The site on the Doc toxin (death on curing protein) from Bacteroidota posed a problem of mixed chemistry. A phenylalanine and several isoleucines lay on a helical surface beside two glutamates, so a binder had to cover nonpolar side chains while accommodating charges that are costly to take out of water.

The target sequence was: MAIKIFWTDFAKKELKKIFDYYKVKAGYKVSIKLITNIIESTEILIFQLDIGQKEELLLDRIQNFRYLVYKNYKIIYWYNKEKNRIEISDVFDARQNPIKIKRRK

The starting binder, a nanobody, was: EVQLVESGGGLVQPGGSLTLSCAASGSTSSIGSMAWYRQAPGKKRELVAGISRRGIPYYADSVKGRFTISRDNAKNSVYLQMNSLRAEDTAVYYCAVTLYSYSSAIHWGQGTLVTVSS

In silico complex, binder last:
Amino acid sequence: MAIKIFWTDFAKKELKKIFDYYKVKAGYKVSIKLITNIIESTEILIFQLDIGQKEELLLDRIQNFRYLVYKNYKIIYWYNKEKNRIEISDVFDARQNPIKIKRRK
Amino acid sequence: EVQLVESGGGLVQPGGSLTLSCAASGSTSSIGSMAWYRQAPGKKRELVAGISRRGIPYYADSVKGRFTISRDNAKNSVYLQMNSLRAEDTAVYYCAVTLYSYSSAIHWGQGTLVTVSS
């Protein structure tokens, strides 16, 4: 059975925040390229879903969150066995206080 | 349906180099990401390197700095340049692709043997 990548509403909202910020700071083309690259960096997960590192600040969560890194961003994901899909749960700017990663349930 | 044909394997001395090639044919308009896996005897197949449609690469830690993945979308081909080869790189290397439009199912090639030995 094929595994799909699913972006949660929270993760999509975080992408939009990043897009809006860089559209102002660097222009539309730069912002679109950044967002597209973040999305494409997750495609490797279809080849191997456990390739990301365990997110140690979320070890208390039942999902067993992992992350990939693209530039300054941690892309938080987990494998939803019930729905047979990889869920992208957050795009977290690693330059902020790491504790803020817990803001999302 | 997509067919994948690997080439470029062979016998090479430690420290040597090889380039693996994989050409996709058939229904290639929906090819997404492409990757190389390897399987040594008695071990599980492992991801070596991957590359997105737009060229975002990934490398396993064991090959970073020694291997380079690239793709040519016009030829529906993916390449693995392997430098500074070591005995532990000996394996059957498999090309893999995802299809973007319908599902994320992985399609596999038949494999090409790389032997690193004195």
């Amino acid at each position: 059975m094929a595994i799909k990548i699913f972006w949660t509403d929270f993760a999509k909202k975080e992408l939009k925040k990043i897009f809006d910020y860089y559209k102002v700071k660097a222009g539309y083309k730069v912002s679109i390229k950044l967002i597209t690259n973040i999305i494409e960096s997750t495609e490797i997960l279809i080849f191997q879903l456990d390739i990301g590192q365990k997110e140690e600040l979320l070890l208390d969560r039942i999902q067993n969150f992992r992350y990939l890194v693209y530039k300054n961003y941690k892309i938080i994901y987990w494998y939803n066995k019930e729905k047979n899909r990889i869920e992208i749960s957050d795009v977290f700017d690693a330059r902020q206080n790491p504790i803020k990663i817990k803001r999302r349930k | 349906e997509v067919q994948l044909v690997e080439s470029g394997g062979g016998l090479v001395q430690p420290g040597g180099s090889l380039t693996l090639s994989c050409a996709a044919s058939g229904s290639t308009s929906s090819i997404g990401s492409m990757a190389w896996y390897r399987q040594a005897p008695g071990k599980k197949r492992e991801l070596v390197a991957g590359i997105s449609r737009r060229g975002i690469p990934y490398y396993a830690d064991s090959v970073k700095g020694r291997f380079t993945i690239s793709r040519d979308n016009a030829k529906n081909s993916v390449y693995l340049q392997m430098n500074s080869l070591r005995a532990e790189d000996t394996a059957v290397y498999y090309c893999a692709v995802t299809l973007y439009s319908y599902s994320s199912a992985i399609h596999w090639g038949q494999g090409t043997l790389v032997t690193v030995s004195s």

Residues are numbered sequentially along each chain, not by an antibody scheme. Nothing was measured: all structures and binding effects are computational predictions. Each design was made from, and compared with, the best one so far, called the incumbent.

With G50Q and S52D engineered into CDR2, the target was predicted to find the binder a looser partner. Binder G50 had grazed target I44, and S52 had hydrogen-bonded to target E40. The new design could not be placed reliably. Crowding or repulsion between acids may have contributed, and the starting design remained the incumbent.

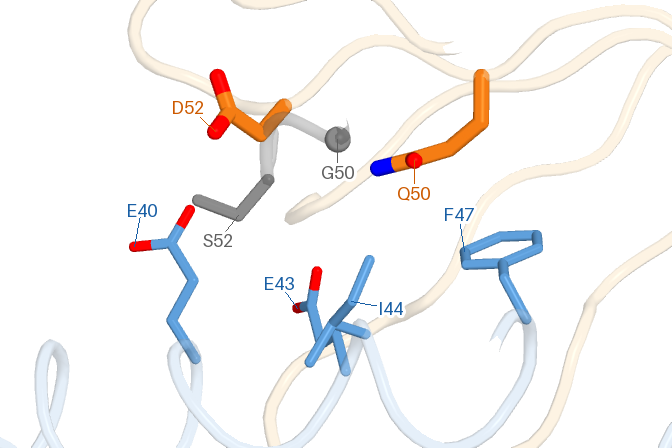
G50Q and S52D are shown near target E40, E43, I44 and F47, with old side chains gray, new ones orange and target residues blue. These views use one predicted model apiece and draw its polar contacts as dashes; the text counts only contacts that most of the models share.

I56L, also in CDR2, likely made the binder neither tighter nor looser, according to the prediction. Isoleucine had rested against target N37 and S41, whereas leucine reached only S41. The N37 contact therefore seemed to be worth little here, and I56 stayed.

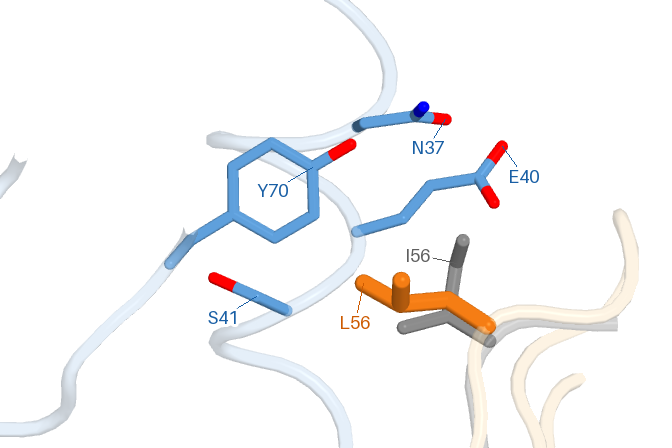
I56L is shown with target N37, S41 and Y70.

When R54S was introduced into CDR2, predicted binding improved. Arginine had lain against target T36 and E40, hydrogen-bonded to N37 and formed a salt bridge with E40. Serine kept the backbone hydrogen bond to target E40 and added one from its hydroxyl. A compact polar group may have suited this spot better than a long, flexible one, even at the price of an ion pair. This design became the incumbent.

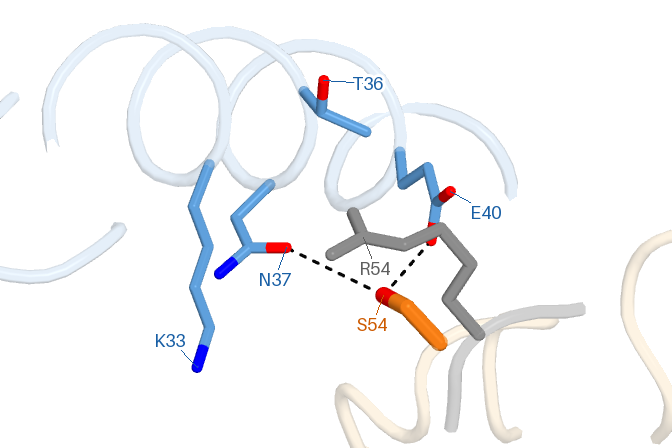
R54S is shown with target T36, N37 and E40.

Engineered into the incumbent, S52E in CDR2 and A96L in CDR3 greatly loosened predicted binding. Binder S52 had hydrogen-bonded to target E40, and A96 had sat just within reach of target F47. No dependable arrangement emerged afterward. Both changes added bulk and one put an acid near E40, so either could have been responsible. Neither was kept.

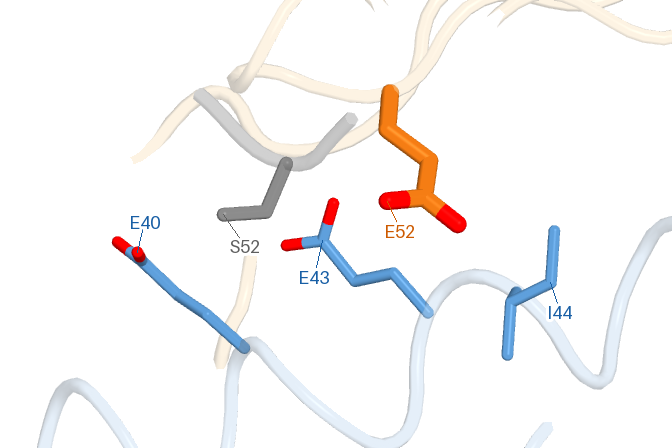
S52E is shown with target E40, E43 and I44.

In the presence of P57I in CDR2, modelled binding appeared enhanced. Proline had made no lasting contact, and isoleucine only brushed target I44, but the surrounding interface shifted. Binder S33 moved its hydrogen bond from target E43 to the backbone of I44, binder L47 moved from target I44 to I51, and binder S52 lost its bond to E40. Removing proline's backbone constraint may have let the binder settle differently. The change was carried forward.

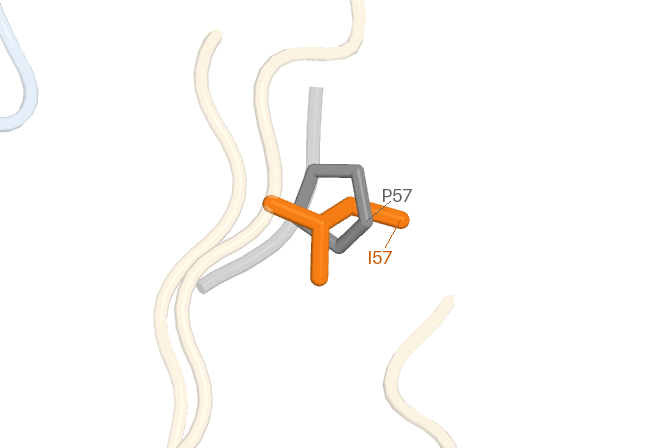
P57I is shown with the old binder laid onto the new pose and no target residue near enough to draw.

For Y100R with S103V, both in CDR3, predicted affinity went up. Arginine lay against target E43 as tyrosine had, now offering a complementary charge. Binder S103 had scarcely reached target A2, whereas valine packed against both A2 and K4. Charge matching and fuller coverage of the target's N-terminal segment were both plausible reasons, and the two changes entered the incumbent together.

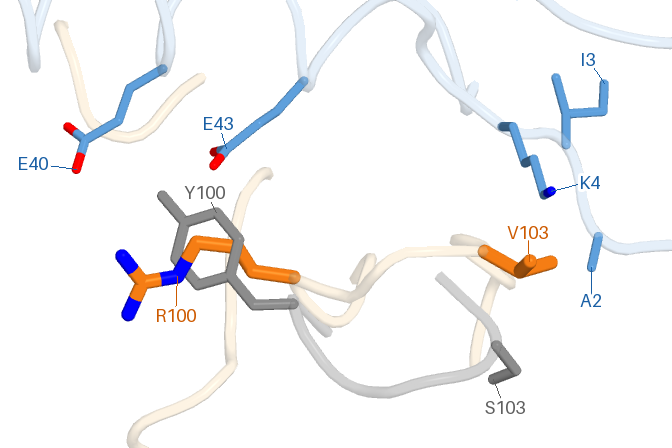
Y100R and S103V are shown with target A2, K4, E40 and E43.

With R53H built into CDR2, the target was expected to find the binder a looser partner. Arginine had formed a salt bridge with target E40. Histidine still touched that glutamate and hydrogen-bonded to it, but a mostly neutral ring probably compensated its charge less well. R53 was retained.

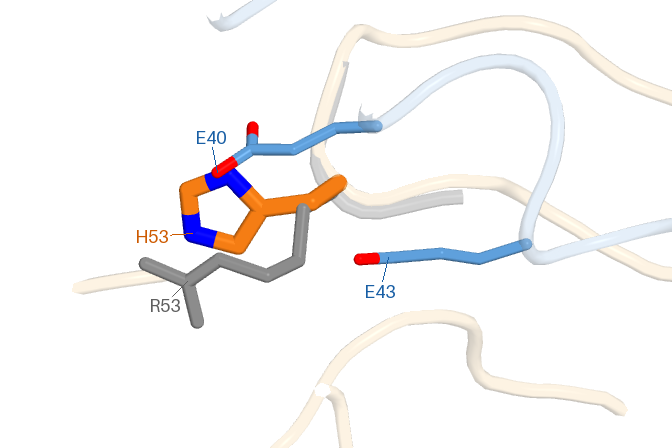
R53H is shown with target E40 and E43.

S33L in CDR1 and R53N in CDR2 made for a much looser binder in the prediction. Leucine touched the same target residues as serine, E43, I44 and F47, but had no hydroxyl for the I44 backbone. Asparagine gave up the salt bridge and hardly reached target E40. New hydrogen bonds from binder S52 and S54 evidently did not make up the difference. Either loss could have dominated, and the pair was dropped.

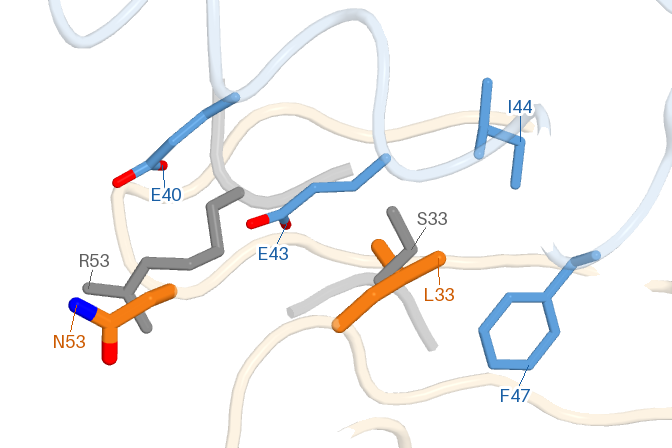
S33L and R53N are shown with target E40, E43, I44 and F47.

When Y58W in CDR2 and T98S in CDR3 were introduced, computed binding declined. Tyrosine had hydrogen-bonded to target Q48 and rested on I51, while tryptophan lay against S41 and I44 instead. Serine kept threonine's contacts with target I46 and F47. Binder S33 and L47 also slipped back to their earlier partners, suggesting a less favorable seating, though neither change was isolated. The incumbent stood.

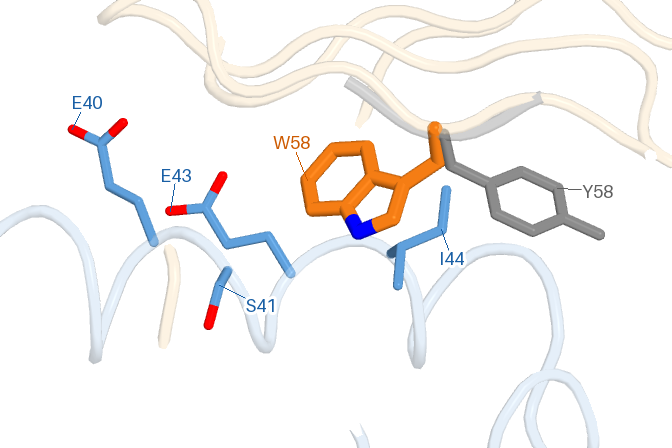
Y58W is shown near target S41 and I44, with the old binder laid onto the new pose.

Placed alone in the incumbent, T98W loosened predicted binding. Tryptophan still covered target I46 and F47 and added a hydrogen bond to the backbone of target I3, but the binder sat differently. The large ring probably could not fit without displacing its surroundings, and T98 stayed.

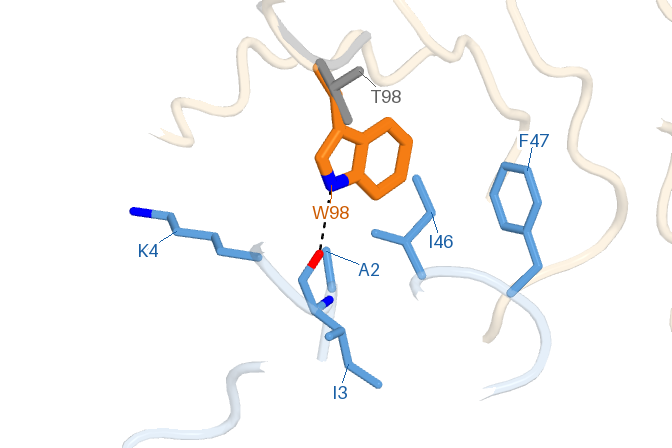
T98W is shown near target I3, I46 and F47, with the old binder laid onto the new pose.

In the presence of S54N, modelled binding appeared diminished. Binder S54 by now nestled among target N37, E40 and Y70, hydrogen-bonding to both the backbone and side chain of S41. Asparagine traded the S41 backbone bond for one to the N37 backbone and left E40, while binder S33 and R100 lost their packing against target E43. The amide was perhaps too large for this niche and was not adopted.

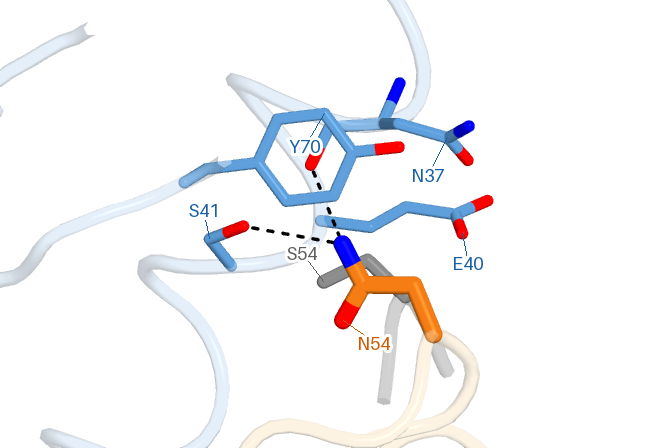
S54N is shown with target N37, E40, S41 and Y70.

For T98I with I106P in CDR3, predicted affinity fell sharply. Both original residues had covered target I46 and F47. Isoleucine at 98 still did, but proline reached only F47, and binder S104 and R100 lost their packing against target I46 and E43, respectively. Proline may have distorted the loop, although a cost from losing threonine's hydroxyl could not be excluded. Both changes were discarded.

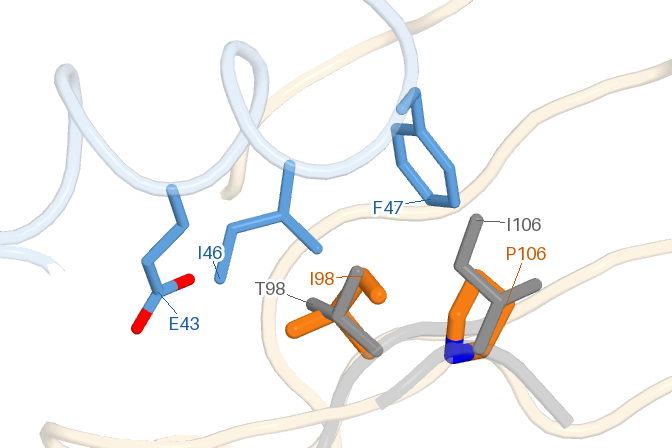
T98I and I106P are shown with target E43, I46 and F47.

G32R in CDR1 and R100S in CDR3 left the binder, as modelled, neither tighter nor looser. Serine at 100 let go of target E43, while the new arginine formed a salt bridge with it from a position where glycine had made only faint contact. One arginine may simply have stood in for the other. The incumbent kept G32 and R100.

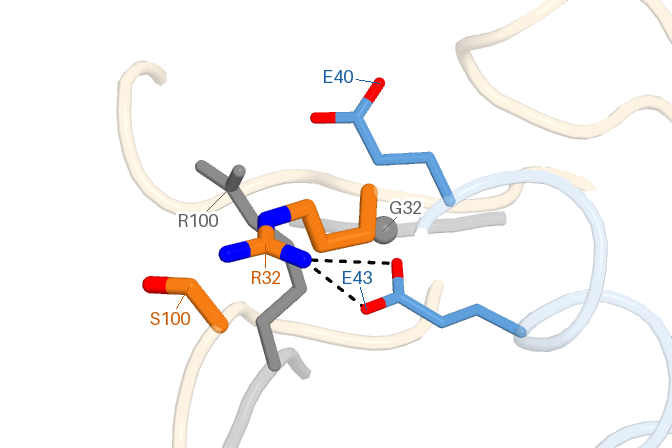
G32R and R100S are shown with target E40 and E43.

When S54D was introduced, predicted binding declined steeply. Aspartate stayed against target N37 and Y70 but lost the hydrogen bonds to S41 and brought a negative charge close to E40. Binder R53 also lost its salt bridge with that glutamate. Repulsion would explain why aspartate fared worse than the similarly sized asparagine. S54 was retained.

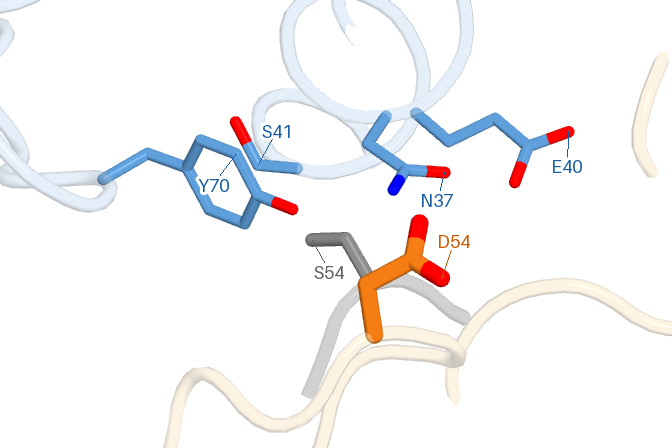
S54D is shown with target N37, E40, S41 and Y70.

Engineered together into CDR2, R53K and I56V tightened predicted binding. Lysine remained against target E40, keeping a positive charge nearby without the salt bridge. Valine touched only target S41, where isoleucine had also reached I44 and Y70. The gains appeared in CDR3, where binder Y102 packed against and hydrogen-bonded to target K4, and V103 met target I3. Smaller CDR2 side chains may have let that loop sit closer. Both changes passed into the new incumbent, their separate contributions unknown.

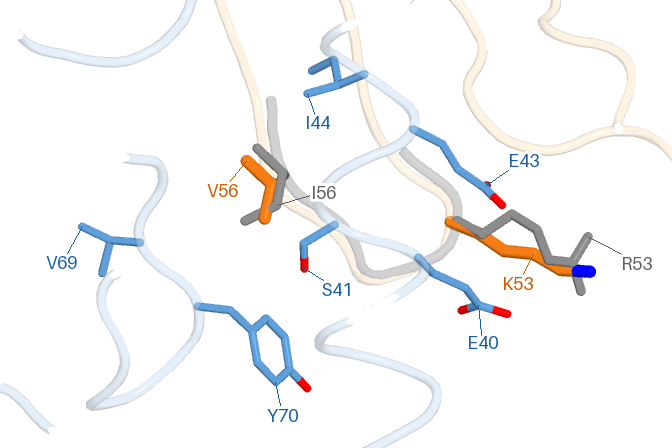
R53K and I56V are shown with target E40, S41, I44 and Y70.

With S33N in CDR1 and Y102W in CDR3, the target was predicted to find the binder a far looser partner. Binder S33 had hydrogen-bonded to the backbone of target I44, and Y102 to target K4. Each replacement was larger and lacked a hydroxyl, but without a trustworthy structure the cause stayed uncertain. Neither was kept.

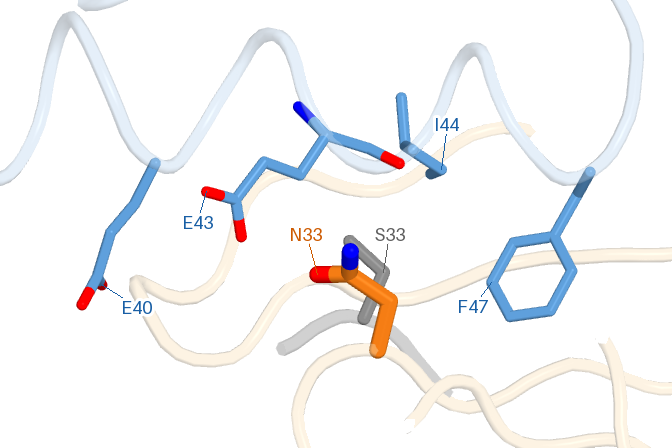
S33N is shown with target E43, I44 and F47.

S52N alone was computed to make the binder much looser. Serine had only skimmed target E40, S41 and I44, yet with asparagine the binder found no convincing placement. Such light contacts did not explain the loss, and serine may have mattered mainly for being small. It stayed in the incumbent.

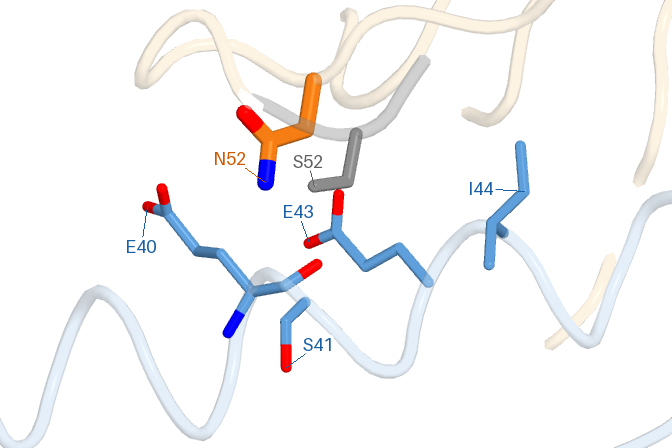
S52N is shown with target E40, S41 and I44.

When V56H was introduced, modelled binding dropped a long way. Histidine kept the contact with target S41 and added a hydrogen bond to the backbone of V69, and binder T98 gained one to target E43. However, binder S33 and S54 lost their bonds to the backbones of target I44 and N37, and K53 left target E40. The ring seemed to gain its bond at its neighbors' expense, so V56 remained.

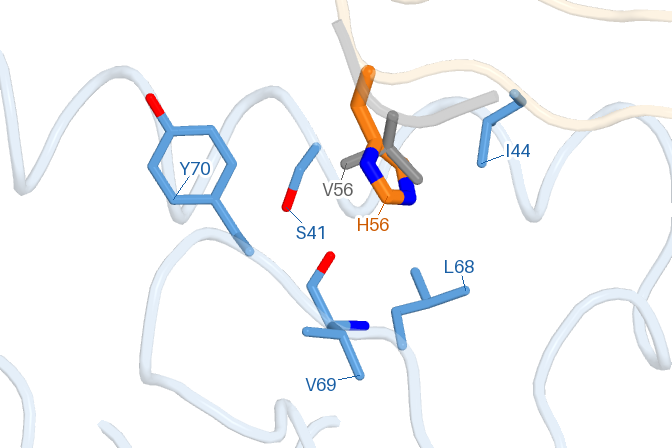
V56H is shown with target S41, I44, V69 and Y70.

In the presence of S52N and S54A, predicted binding appeared greatly diminished. Asparagine hydrogen-bonded to the backbone of target E40, but alanine lost serine's bonds to target N37 and S41 and its contact with Y70. Binder S33 switched its bond from target I44 to E43, and R100 lost its salt bridge with E43. Since S52N had been very costly alone, alanine's share could not be judged. The incumbent was unchanged.

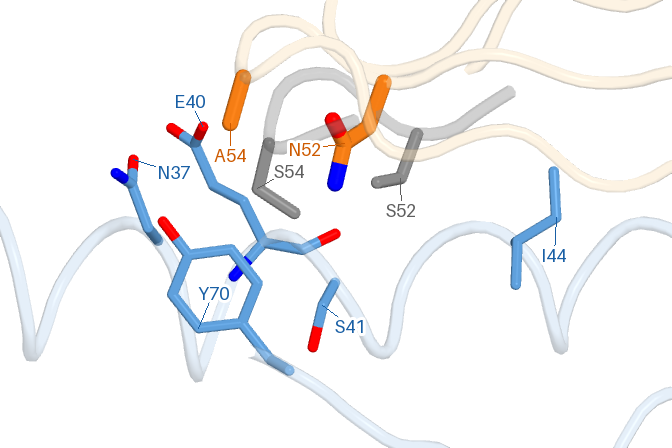
S52N and S54A are shown with target N37, E40, S41 and Y70.

The best design overall carried R53K, R54S, I56V, P57I, Y100R and S103V. It was predicted to bind far better than the start, and its interface was modelled with confidence.

Its sequence was: EVQLVESGGGLVQPGGSLTLSCAASGSTSSIGSMAWYRQAPGKKRELVAGISKSGVIYYADSVKGRFTISRDNAKNSVYLQMNSLRAEDTAVYYCAVTLRSYVSAIHWGQGTLVTVSS

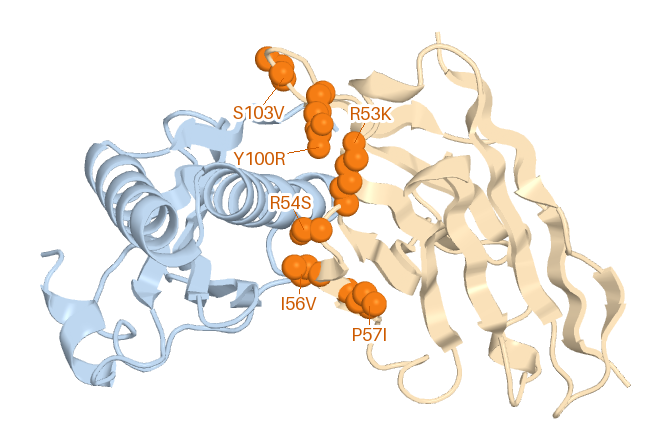
The whole final complex is shown with the target pale blue, the binder pale orange and the side chains that differ from the start as orange spheres.

The predictions favored a largely nonpolar cradle for target F47, built from binder A35, Y37, L47, T98 and I106, with the last two also covering target I46. Binder A35, Y37 and L47 were never varied, so their importance was inferred from contacts alone. Binder Y58 held target Q48 and I51, while Y102, V103 and S104 lay along the target's N-terminal segment, offering packing and hydrogen bonds.

Around the glutamates, the favored binder had positive side chains, with K53 against target E40 and R100 forming salt bridges with E40 and E43. Close to the helix it had small ones: S33 and S54 hydrogen-bonded to the target's backbone, S52 took up little room, and position 56 held a modest aliphatic group. Isoleucine was preferred to proline at binder position 57.

The predictions disfavored acids near target E40, tryptophan at binder position 98, histidine at 53 or 56, and every design that enlarged binder S33, S52 or S54. An added hydrogen bond did not pay when it came with a disturbed fit elsewhere. Above all, they favored small hydroxyl-bearing side chains against the helix, positive charge beside its glutamates and unbroken cover over target I46 and F47.